Side-chain substitutions in an antibody Fv modelled against a hemerythrin-like protein

The target was a hemerythrin-like domain-containing protein from Hyphomonadaceae: MIALLETLELEHVAILNTLKAARMAGVHTEAGRELLVNARALIMEHLRKEDEFVYTRMHDDPEAGAVSDQFCDEMRGLAPVLNTFFDKYETSEHASEFSGELGRLLGILQKRITREEFLLYPTVRKAQTAA

The starting Fv, numbered sequentially along each chain (H: heavy, L: light, with target residues left unprefixed), was: VH: EVQLVESGGGLIQPGGSLRLSCAASGLTSRYATMSWVRQAPGKGLEWVSVIFGSGNTYYADSVKGRFTISRDNSKNTLYLQMNSLRAEDTAVYYCARDENYEYSWGQGTLVTVSS VL: DIQMTQSPSSLSASVGDRVTITCQASQDIGKLLNWYQQKPGKAPKLLIYDTSNLETGVPSRFSGSGSGTDFTFTISSLQPEDIATYYCQQDRNYPYTFGQGTRLEIK

Co-folded model of the target and the binder:
Amino acid sequence: MIALLETLELEHVAILNTLKAARMAGVHTEAGRELLVNARALIMEHLRKEDEFVYTRMHDDPEAGAVSDQFCDEMRGLAPVLNTFFDKYETSEHASEFSGELGRLLGILQKRITREEFLLYPTVRKAQTAA
Amino acid sequence: EVQLVESGGGLIQPGGSLRLSCAASGLTSRYATMSWVRQAPGKGLEWVSVIFGSGNTYYADSVKGRFTISRDNSKNTLYLQMNSLRAEDTAVYYCARDENYEYSWGQGTLVTVSS
Amino acid sequence: DIQMTQSPSSLSASVGDRVTITCQASQDIGKLLNWYQQKPGKAPKLLIYDTSNLETGVPSRFSGSGSGTDFTFTISSLQPEDIATYYCQQDRNYPYTFGQGTRLEIK
Repeated sequence: MIALLETLELEHVAILNTLKAARMAGVHTEAGRELLVNARALIMEHLRKEDEFVYTRMHDDPEAGAVSDQFCDEMRGLAPVLNTFFDKYETSEHASEFSGELGRLLGILQKRITREEFLLYPTVRKAQTAA
Repeated sequence: EVQLVESGGGLIQPGGSLRLSCAASGLTSRYATMSWVRQAPGKGLEWVSVIFGSGNTYYADSVKGRFTISRDNSKNTLYLQMNSLRAEDTAVYYCARDENYEYSWGQGTLVTVSS
Repeated sequence: DIQMTQSPSSLSASVGDRVTITCQASQDIGKLLNWYQQKPGKAPKLLIYDTSNLETGVPSRFSGSGSGTDFTFTISSLQPEDIATYYCQQDRNYPYTFGQGTRLEIK
């Protein structure tokens, strides 16, 4: 669990940096579209690990279960937004809108990441050390 | 843009009951988190209750056991059932919505609990 | 519950002044601290989330800093439209508690 949380925090850095690089390159370039594909894969694997190894395991903890359920529920609302974004920008067809829309997505993701690192992950660490 | 309109406020005697509604207009997600926040006249903001998309709920201690939050996603409507009302429940009640970390507030409905 | 204490409870300043409001949490909340503006007769409006990030459309004269238990909200150059009551709020733990508020007036 502790090693998993450290991996998840490193993935937050990788996800944000890959998206920022994609924004700089733009979807009018093949490099930019490839960076988006890579970012999508990083995000989907990150979410899978949280679902299988964090939310499921914390559900039964009296305090961490409530926090974990909140984060899981919020992700159910966010997941369609992520998928719509990545589906739209897999080609160069909408290149003029890309930088602005990715900027909004980066803001949402940064809010989520901050809450994971300052609320979810500390709560999970506390539950693990109390066991 | 989602707009929130509260209704159901009014004057009620202590011990009475009221049901507040908050209608959401525009495009909204059934996964949005919905809250009630109140503000007594001339006072600050006090969080009252939250309902998550999952249906899970949480309450401030001052209202626990007396107030019930609920939602009807088919009508895009949030409710607050308020029972055993006390003078200290007098406030403007705001509906608030958090969808994908983007926040909206209604304009409030006044509840006055007085003899 | 996490108690939020704002200071000052009210203040008056002139247009162009730098205004500073502080907020203290009763326990460590990391960076999970928001600042709201409420104008008379209106619903609260989020200005700053996660201590220092401006909400979309909020002018750059607004800023925030801090971490842990001590937080600061600043207006770098006060404008007439900034007359309002300002609230800090923690969103780490339910119940999401607010500070008592700071009423800001223009001299």

All structures and binding effects here are model predictions, and experiments might show otherwise.

With H:p.Phe52Tyr/H:p.Asn56Lys, predicted binding stayed about level, and the starting design remained the parent sequence. In CDR-H2, H:Phe52 had rested against Gln70, whereas tyrosine only grazed Gln70 and Asp73. Neither residue at H:56 made lasting contact, so the added hydroxyl and charge apparently found no useful partners.

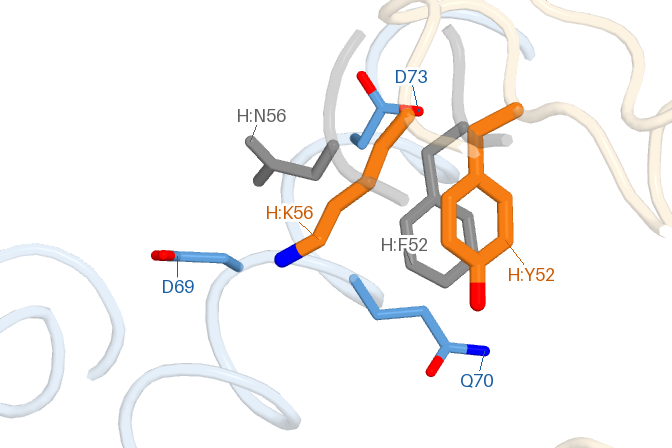
H:p.Phe52Tyr/H:p.Asn56Lys near Asp69, Gln70 and Asp73, with old side chains gray, new ones orange and target residues blue. The close-ups each come from a single predicted structure, whose polar contacts are dashed; the text goes by what most predictions agree on, which may be fewer bonds.

The modelled complex suggested that L:p.Asp91Tyr/L:p.Tyr94Thr greatly loosened binding. In CDR-L3, L:Asp91 had held Arg115 through a salt bridge and a backbone hydrogen bond, while L:Tyr94 had brushed Gln70. The variant could not be placed reliably. Losing the carboxylate opposite arginine was a plausible cause, although the substitutions were not separated.

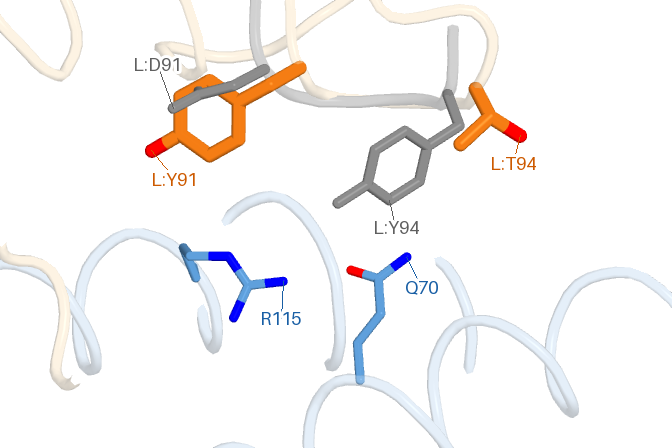
L:p.Asp91Tyr/L:p.Tyr94Thr with Gln70 and Arg115.

Predicted engagement by the H:p.Tyr101Ala variant waned sharply. This CDR-H3 tyrosine had hydrogen-bonded to Glu74 and Arg112, lain against them and against Lys111 and Arg115, and made a backbone hydrogen bond to Lys111. With alanine, no dependable binding mode emerged. A methyl group presumably could replace neither the ring's broad surface nor its hydroxyl.

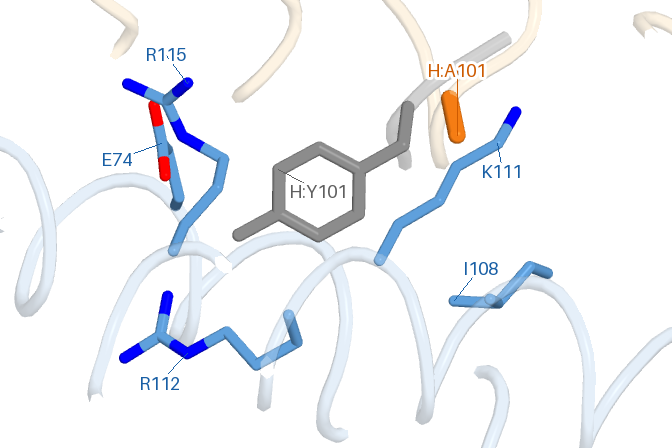
H:p.Tyr101Ala, overlaid on the parent pose, with Glu74, Lys111, Arg112 and Arg115.

H:p.Asn100Ile also seemed highly unfavorable to modelled binding. The CDR-H3 asparagine had touched Leu78 and hydrogen-bonded to its backbone, and isoleucine left the complex uncertain. Although a leucine neighbor might seem to invite a hydrophobic partner, the polar amide was probably what suited this spot.

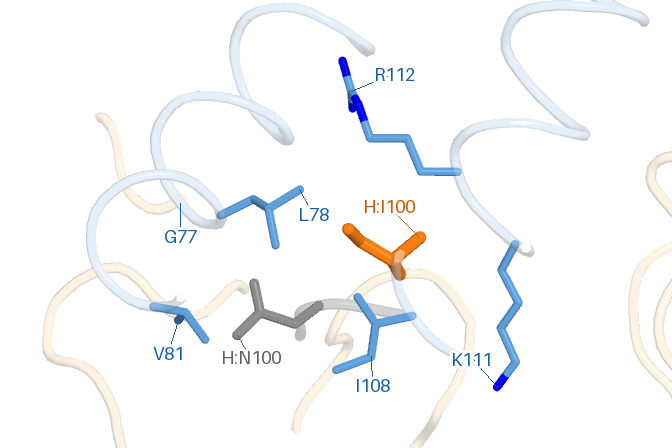
H:p.Asn100Ile with Gly77, Leu78, Val81 and Ile108.

The H:p.Ser54Leu/L:p.Asp91Val variant was predicted to bind far more loosely and had no well-defined orientation. H:Ser54 in CDR-H2 had made a backbone hydrogen bond to Asp73, which a bulkier leucine might have disturbed. Valine, like the earlier tyrosine at L:91, could not form a salt bridge with Arg115. Either substitution could have been responsible.

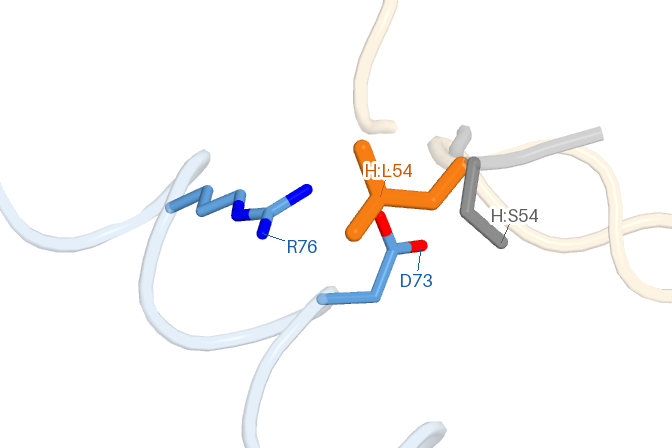
H:p.Ser54Leu, overlaid on the parent pose, with Asp73 and Arg76.

For L:p.Gly30Gln, computed affinity fell steeply. The CDR-L1 glycine had only skimmed Phe118, so its contacts did not explain why the variant lacked a credible pose. The loop may have needed glycine's conformational freedom, or had no room for a side chain.

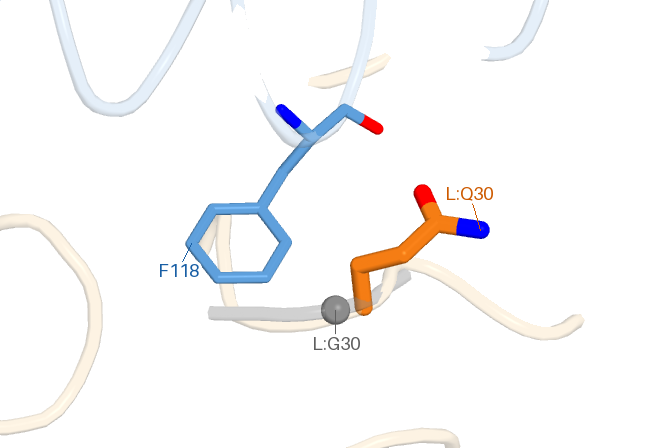
L:p.Gly30Gln beside Phe118.

With H:p.Phe52Tyr/L:p.Tyr96Val, predicted binding went down. H:Tyr52 lay against Gln70 as phenylalanine had. In CDR-L3, however, L:Tyr96 had hydrogen-bonded to Gln70 and Arg115, and valine kept no regular contact. The backbone hydrogen bond from L:Asp91 to Arg115 also disappeared. Since H:Tyr52 had been tolerated in an earlier pairing, the short, nonpolar valine was the likelier cause.

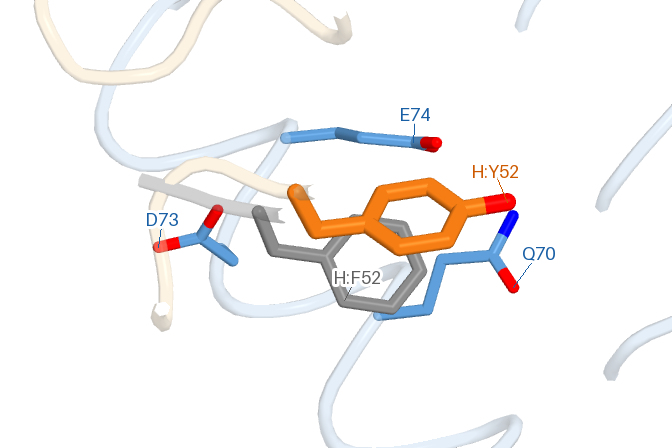
H:p.Phe52Tyr with Gln70, Asp73 and Glu74.

The model suggested that L:p.Lys31Leu/L:p.Tyr94Lys tightened binding, and this variant became the parent sequence. In CDR-L1, leucine took over lysine's contact with Phe118, plausibly a better match for an aromatic ring. L:Lys94 hydrogen-bonded to Gln70, which tyrosine had only brushed, while L:Tyr96 lost its hydrogen bonds to Gln70 and Arg115. The net gain could not be assigned to either substitution alone.

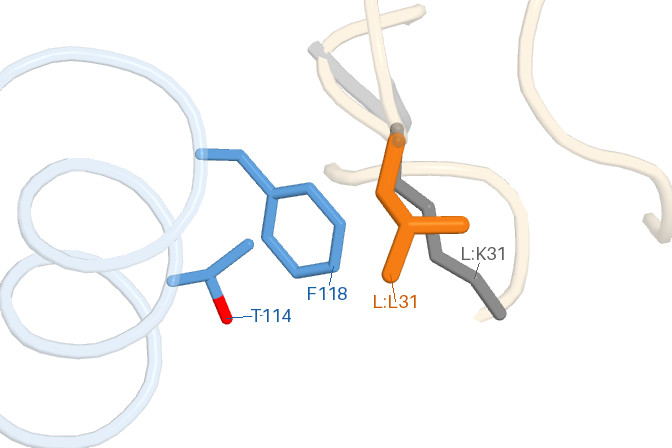
L:p.Lys31Leu with Thr114 and Phe118.

Modelled engagement persisted essentially unchanged with H:p.Phe52Trp, which was not carried forward. Tryptophan leaned on Gln70 just as phenylalanine had, and its larger ring found no further partner in this setting.

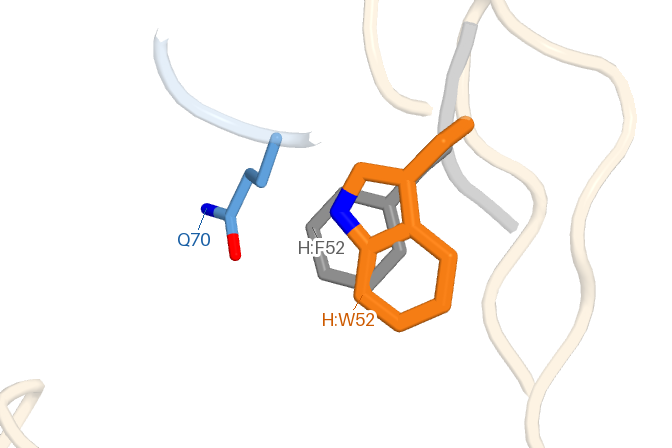
H:p.Phe52Trp beside Gln70.

L:p.Tyr96Arg appeared strongly unfavorable to predicted binding and gave no trustworthy complex. In this parent, L:Tyr96 made only glancing contact with Gln70 and Arg115. Arginine would have brought a positive charge near Arg115 and L:Lys94. Taken with the valine variant, the result also suggested that the ring might help to shape this part of the binding surface.

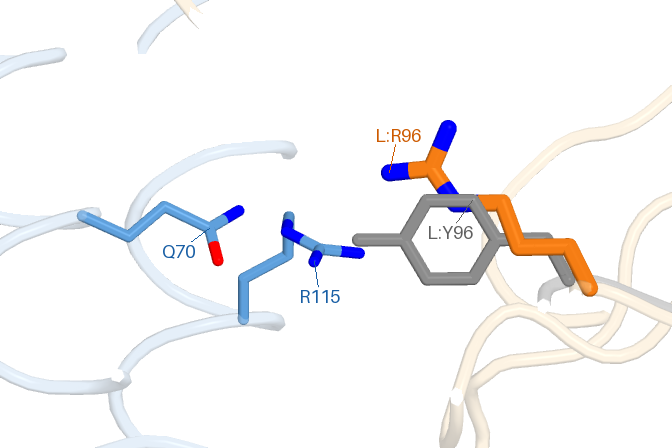
L:p.Tyr96Arg, overlaid on the parent pose, with Gln70 and Arg115.

The H:p.Tyr103Ser/L:p.Gly30Ser variant was expected to bind much more loosely, and its placement was unresolved. H:Tyr103 in CDR-H3 had lain against Lys111, and L:Gly30 at the edge of Phe118. The effects were not separable, but the result agreed with the earlier hint that L:30 tolerated side chains poorly.

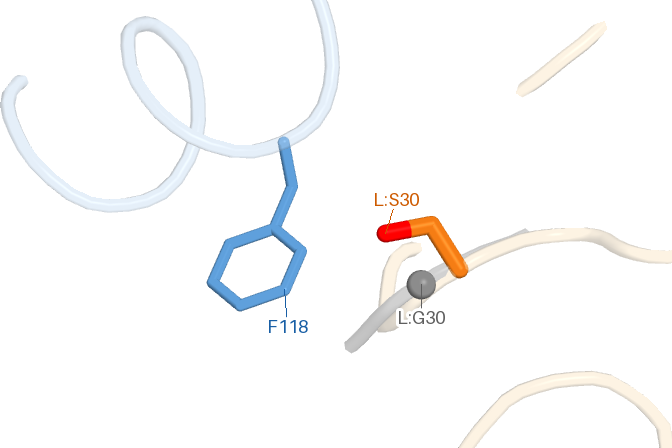
L:p.Gly30Ser, overlaid on the parent pose, beside Phe118.

Computed affinity dropped heavily with H:p.Tyr101Thr/L:p.Tyr49Gln, again without a reliable pose. Threonine offered a hydroxyl but probably lacked the reach to bridge Glu74 and Arg112 as H:Tyr101 had. The framework residue L:Tyr49 had rested on Lys111, so the pair removed aromatic surface from around that lysine, and their shares in the loss were unknown.

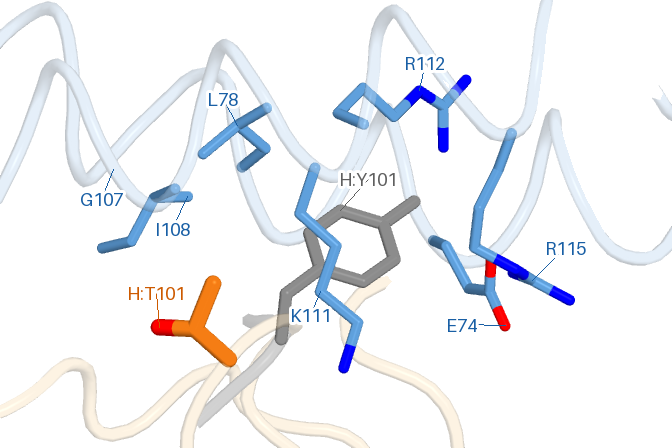
H:p.Tyr101Thr with Glu74, Lys111, Arg112 and Arg115.

With H:p.Tyr103Ile, predicted binding went up, and the substitution entered the parent sequence. Tyrosine had touched Lys111, whereas isoleucine had no persistent target contact, so the contacts did not account for the gain. A branched hydrophobic residue may have supported the CDR-H3 conformation instead.

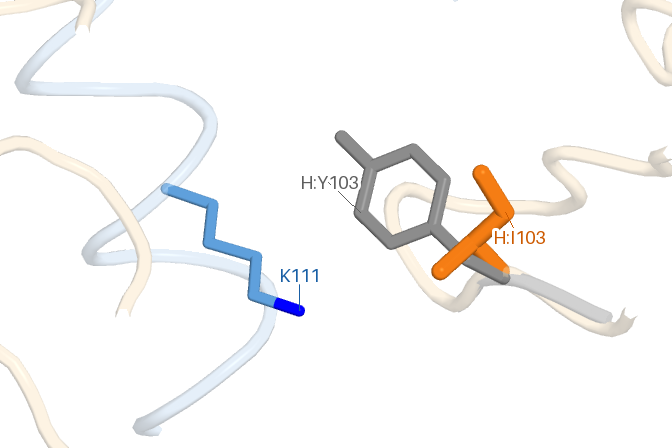
H:p.Tyr103Ile near Lys111.

The modelled complex indicated that H:p.Ser29Thr/L:p.Tyr49Leu loosened binding. In CDR-H1, threonine lost serine's faint contact with Gly77, while L:Leu49 still met Lys111. Elsewhere, L:Leu31 gained contact with Thr114, L:Leu32 with Leu119 and L:Asp50 with Arg115. However, H:Tyr101 lost its backbone hydrogen bond to Lys111, and H:Glu102 lost its salt bridge with Arg104 and its contact with Ile108. The added light-chain packing apparently did not make up for the losses along CDR-H3.

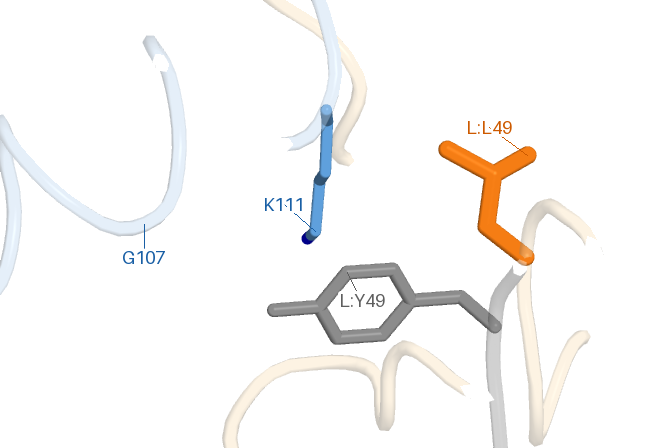
L:p.Tyr49Leu with Gly107 and Lys111.

Predicted engagement intensified with H:p.Phe52Trp/L:p.Lys94Tyr, which became the parent sequence. Tryptophan now spread across Asp69, Gln70 and Asp73, where phenylalanine had met only Gln70. The restored L:Tyr94 hydrogen-bonded to Gln70 as lysine had, and also pressed against it. H:Gly53 regained a backbone hydrogen bond to Asp73, and L:Tyr96 its bonds to Gln70 and Arg115. Tryptophan alone had made little difference in an earlier parent, so the rings may have cooperated, though the tyrosine was not tested separately.

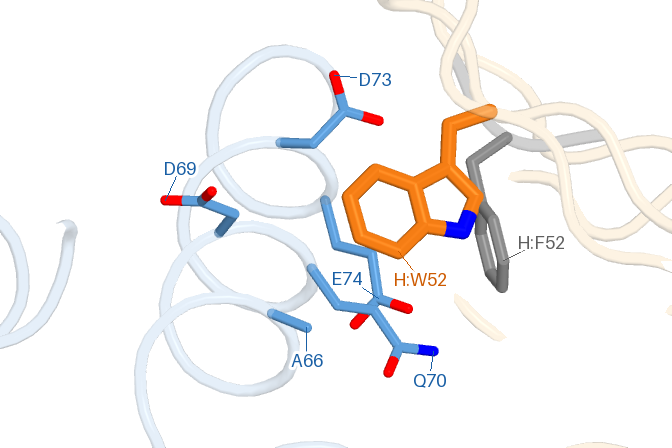
H:p.Phe52Trp with Asp69, Gln70 and Asp73.

H:p.Tyr31Glu/H:p.Tyr101Ser seemed very unfavorable to modelled binding and was not retained. In CDR-H1, glutamate kept tyrosine's contacts with Arg76 and Gly77 but formed no salt bridge. H:Ser101 touched only Lys111, giving up the tyrosine's hydrogen bonds and wider packing. The bonds from H:Asn100 to Leu78 and from L:Tyr96 to Arg115 also vanished, as did the contact of H:Glu102 with Ile108. Given the alanine result, shortening H:101 was probably the main cause.

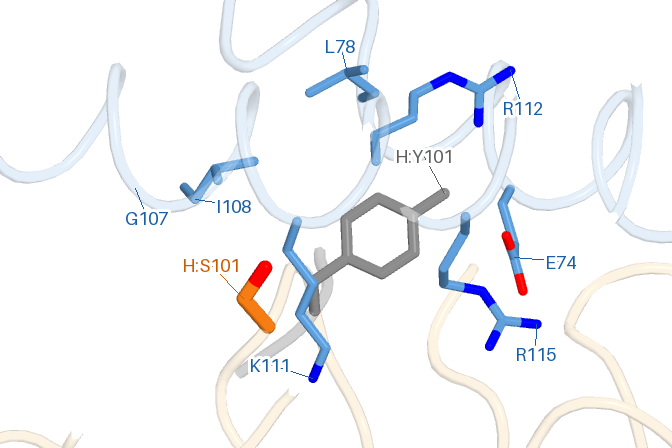
H:p.Tyr101Ser with Glu74, Lys111, Arg112 and Arg115.

The best design carried H:p.Phe52Trp/H:p.Tyr103Ile/L:p.Lys31Leu. It had a confidently modelled interface and was predicted to bind far better than the starting Fv.

Its sequence was: VH: EVQLVESGGGLIQPGGSLRLSCAASGLTSRYATMSWVRQAPGKGLEWVSVIWGSGNTYYADSVKGRFTISRDNSKNTLYLQMNSLRAEDTAVYYCARDENYEISWGQGTLVTVSS VL: DIQMTQSPSSLSASVGDRVTITCQASQDIGLLLNWYQQKPGKAPKLLIYDTSNLETGVPSRFSGSGSGTDFTFTISSLQPEDIATYYCQQDRNYPYTFGQGTRLEIK

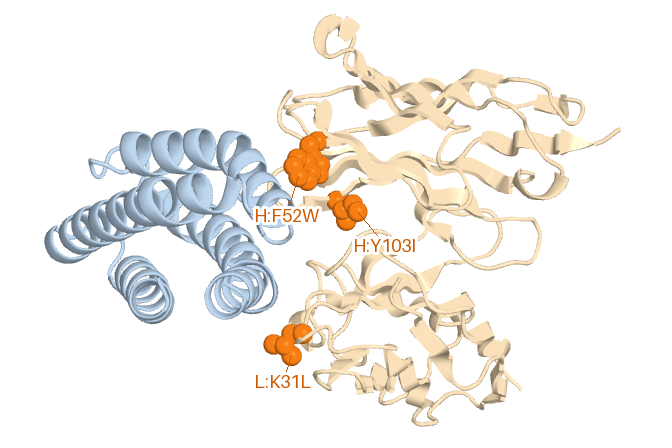
The whole final complex, with the target pale blue, the binder pale orange and side chains differing from the start as orange spheres.

On this helical target surface, the predictions favored a tyrosine at H:101 reaching among Glu74, Lys111, Arg112 and Arg115, and an asparagine at H:100 bonding to the Leu78 backbone. The best design met the target's positive charges with carboxylates: L:Asp91 for Arg115, L:Glu55 for Lys111 and H:Glu102 for Arg104. Around Gln70, the predictions favored the aromatic set of H:Trp52, L:Tyr94 and L:Tyr96, with the small H:Gly53 and H:Ser54 bonding to Asp73. Leucines at L:31 and L:32 covered Phe118, and isoleucine was preferred at H:103 without lasting target contact.

The predictions argued most directly against shortening H:101, putting a hydrophobic residue at H:100, adding a side chain at L:30 or placing a positive charge at L:96. Replacing L:Asp91 or L:Tyr49 also appeared best avoided, although that evidence came only from paired substitutions.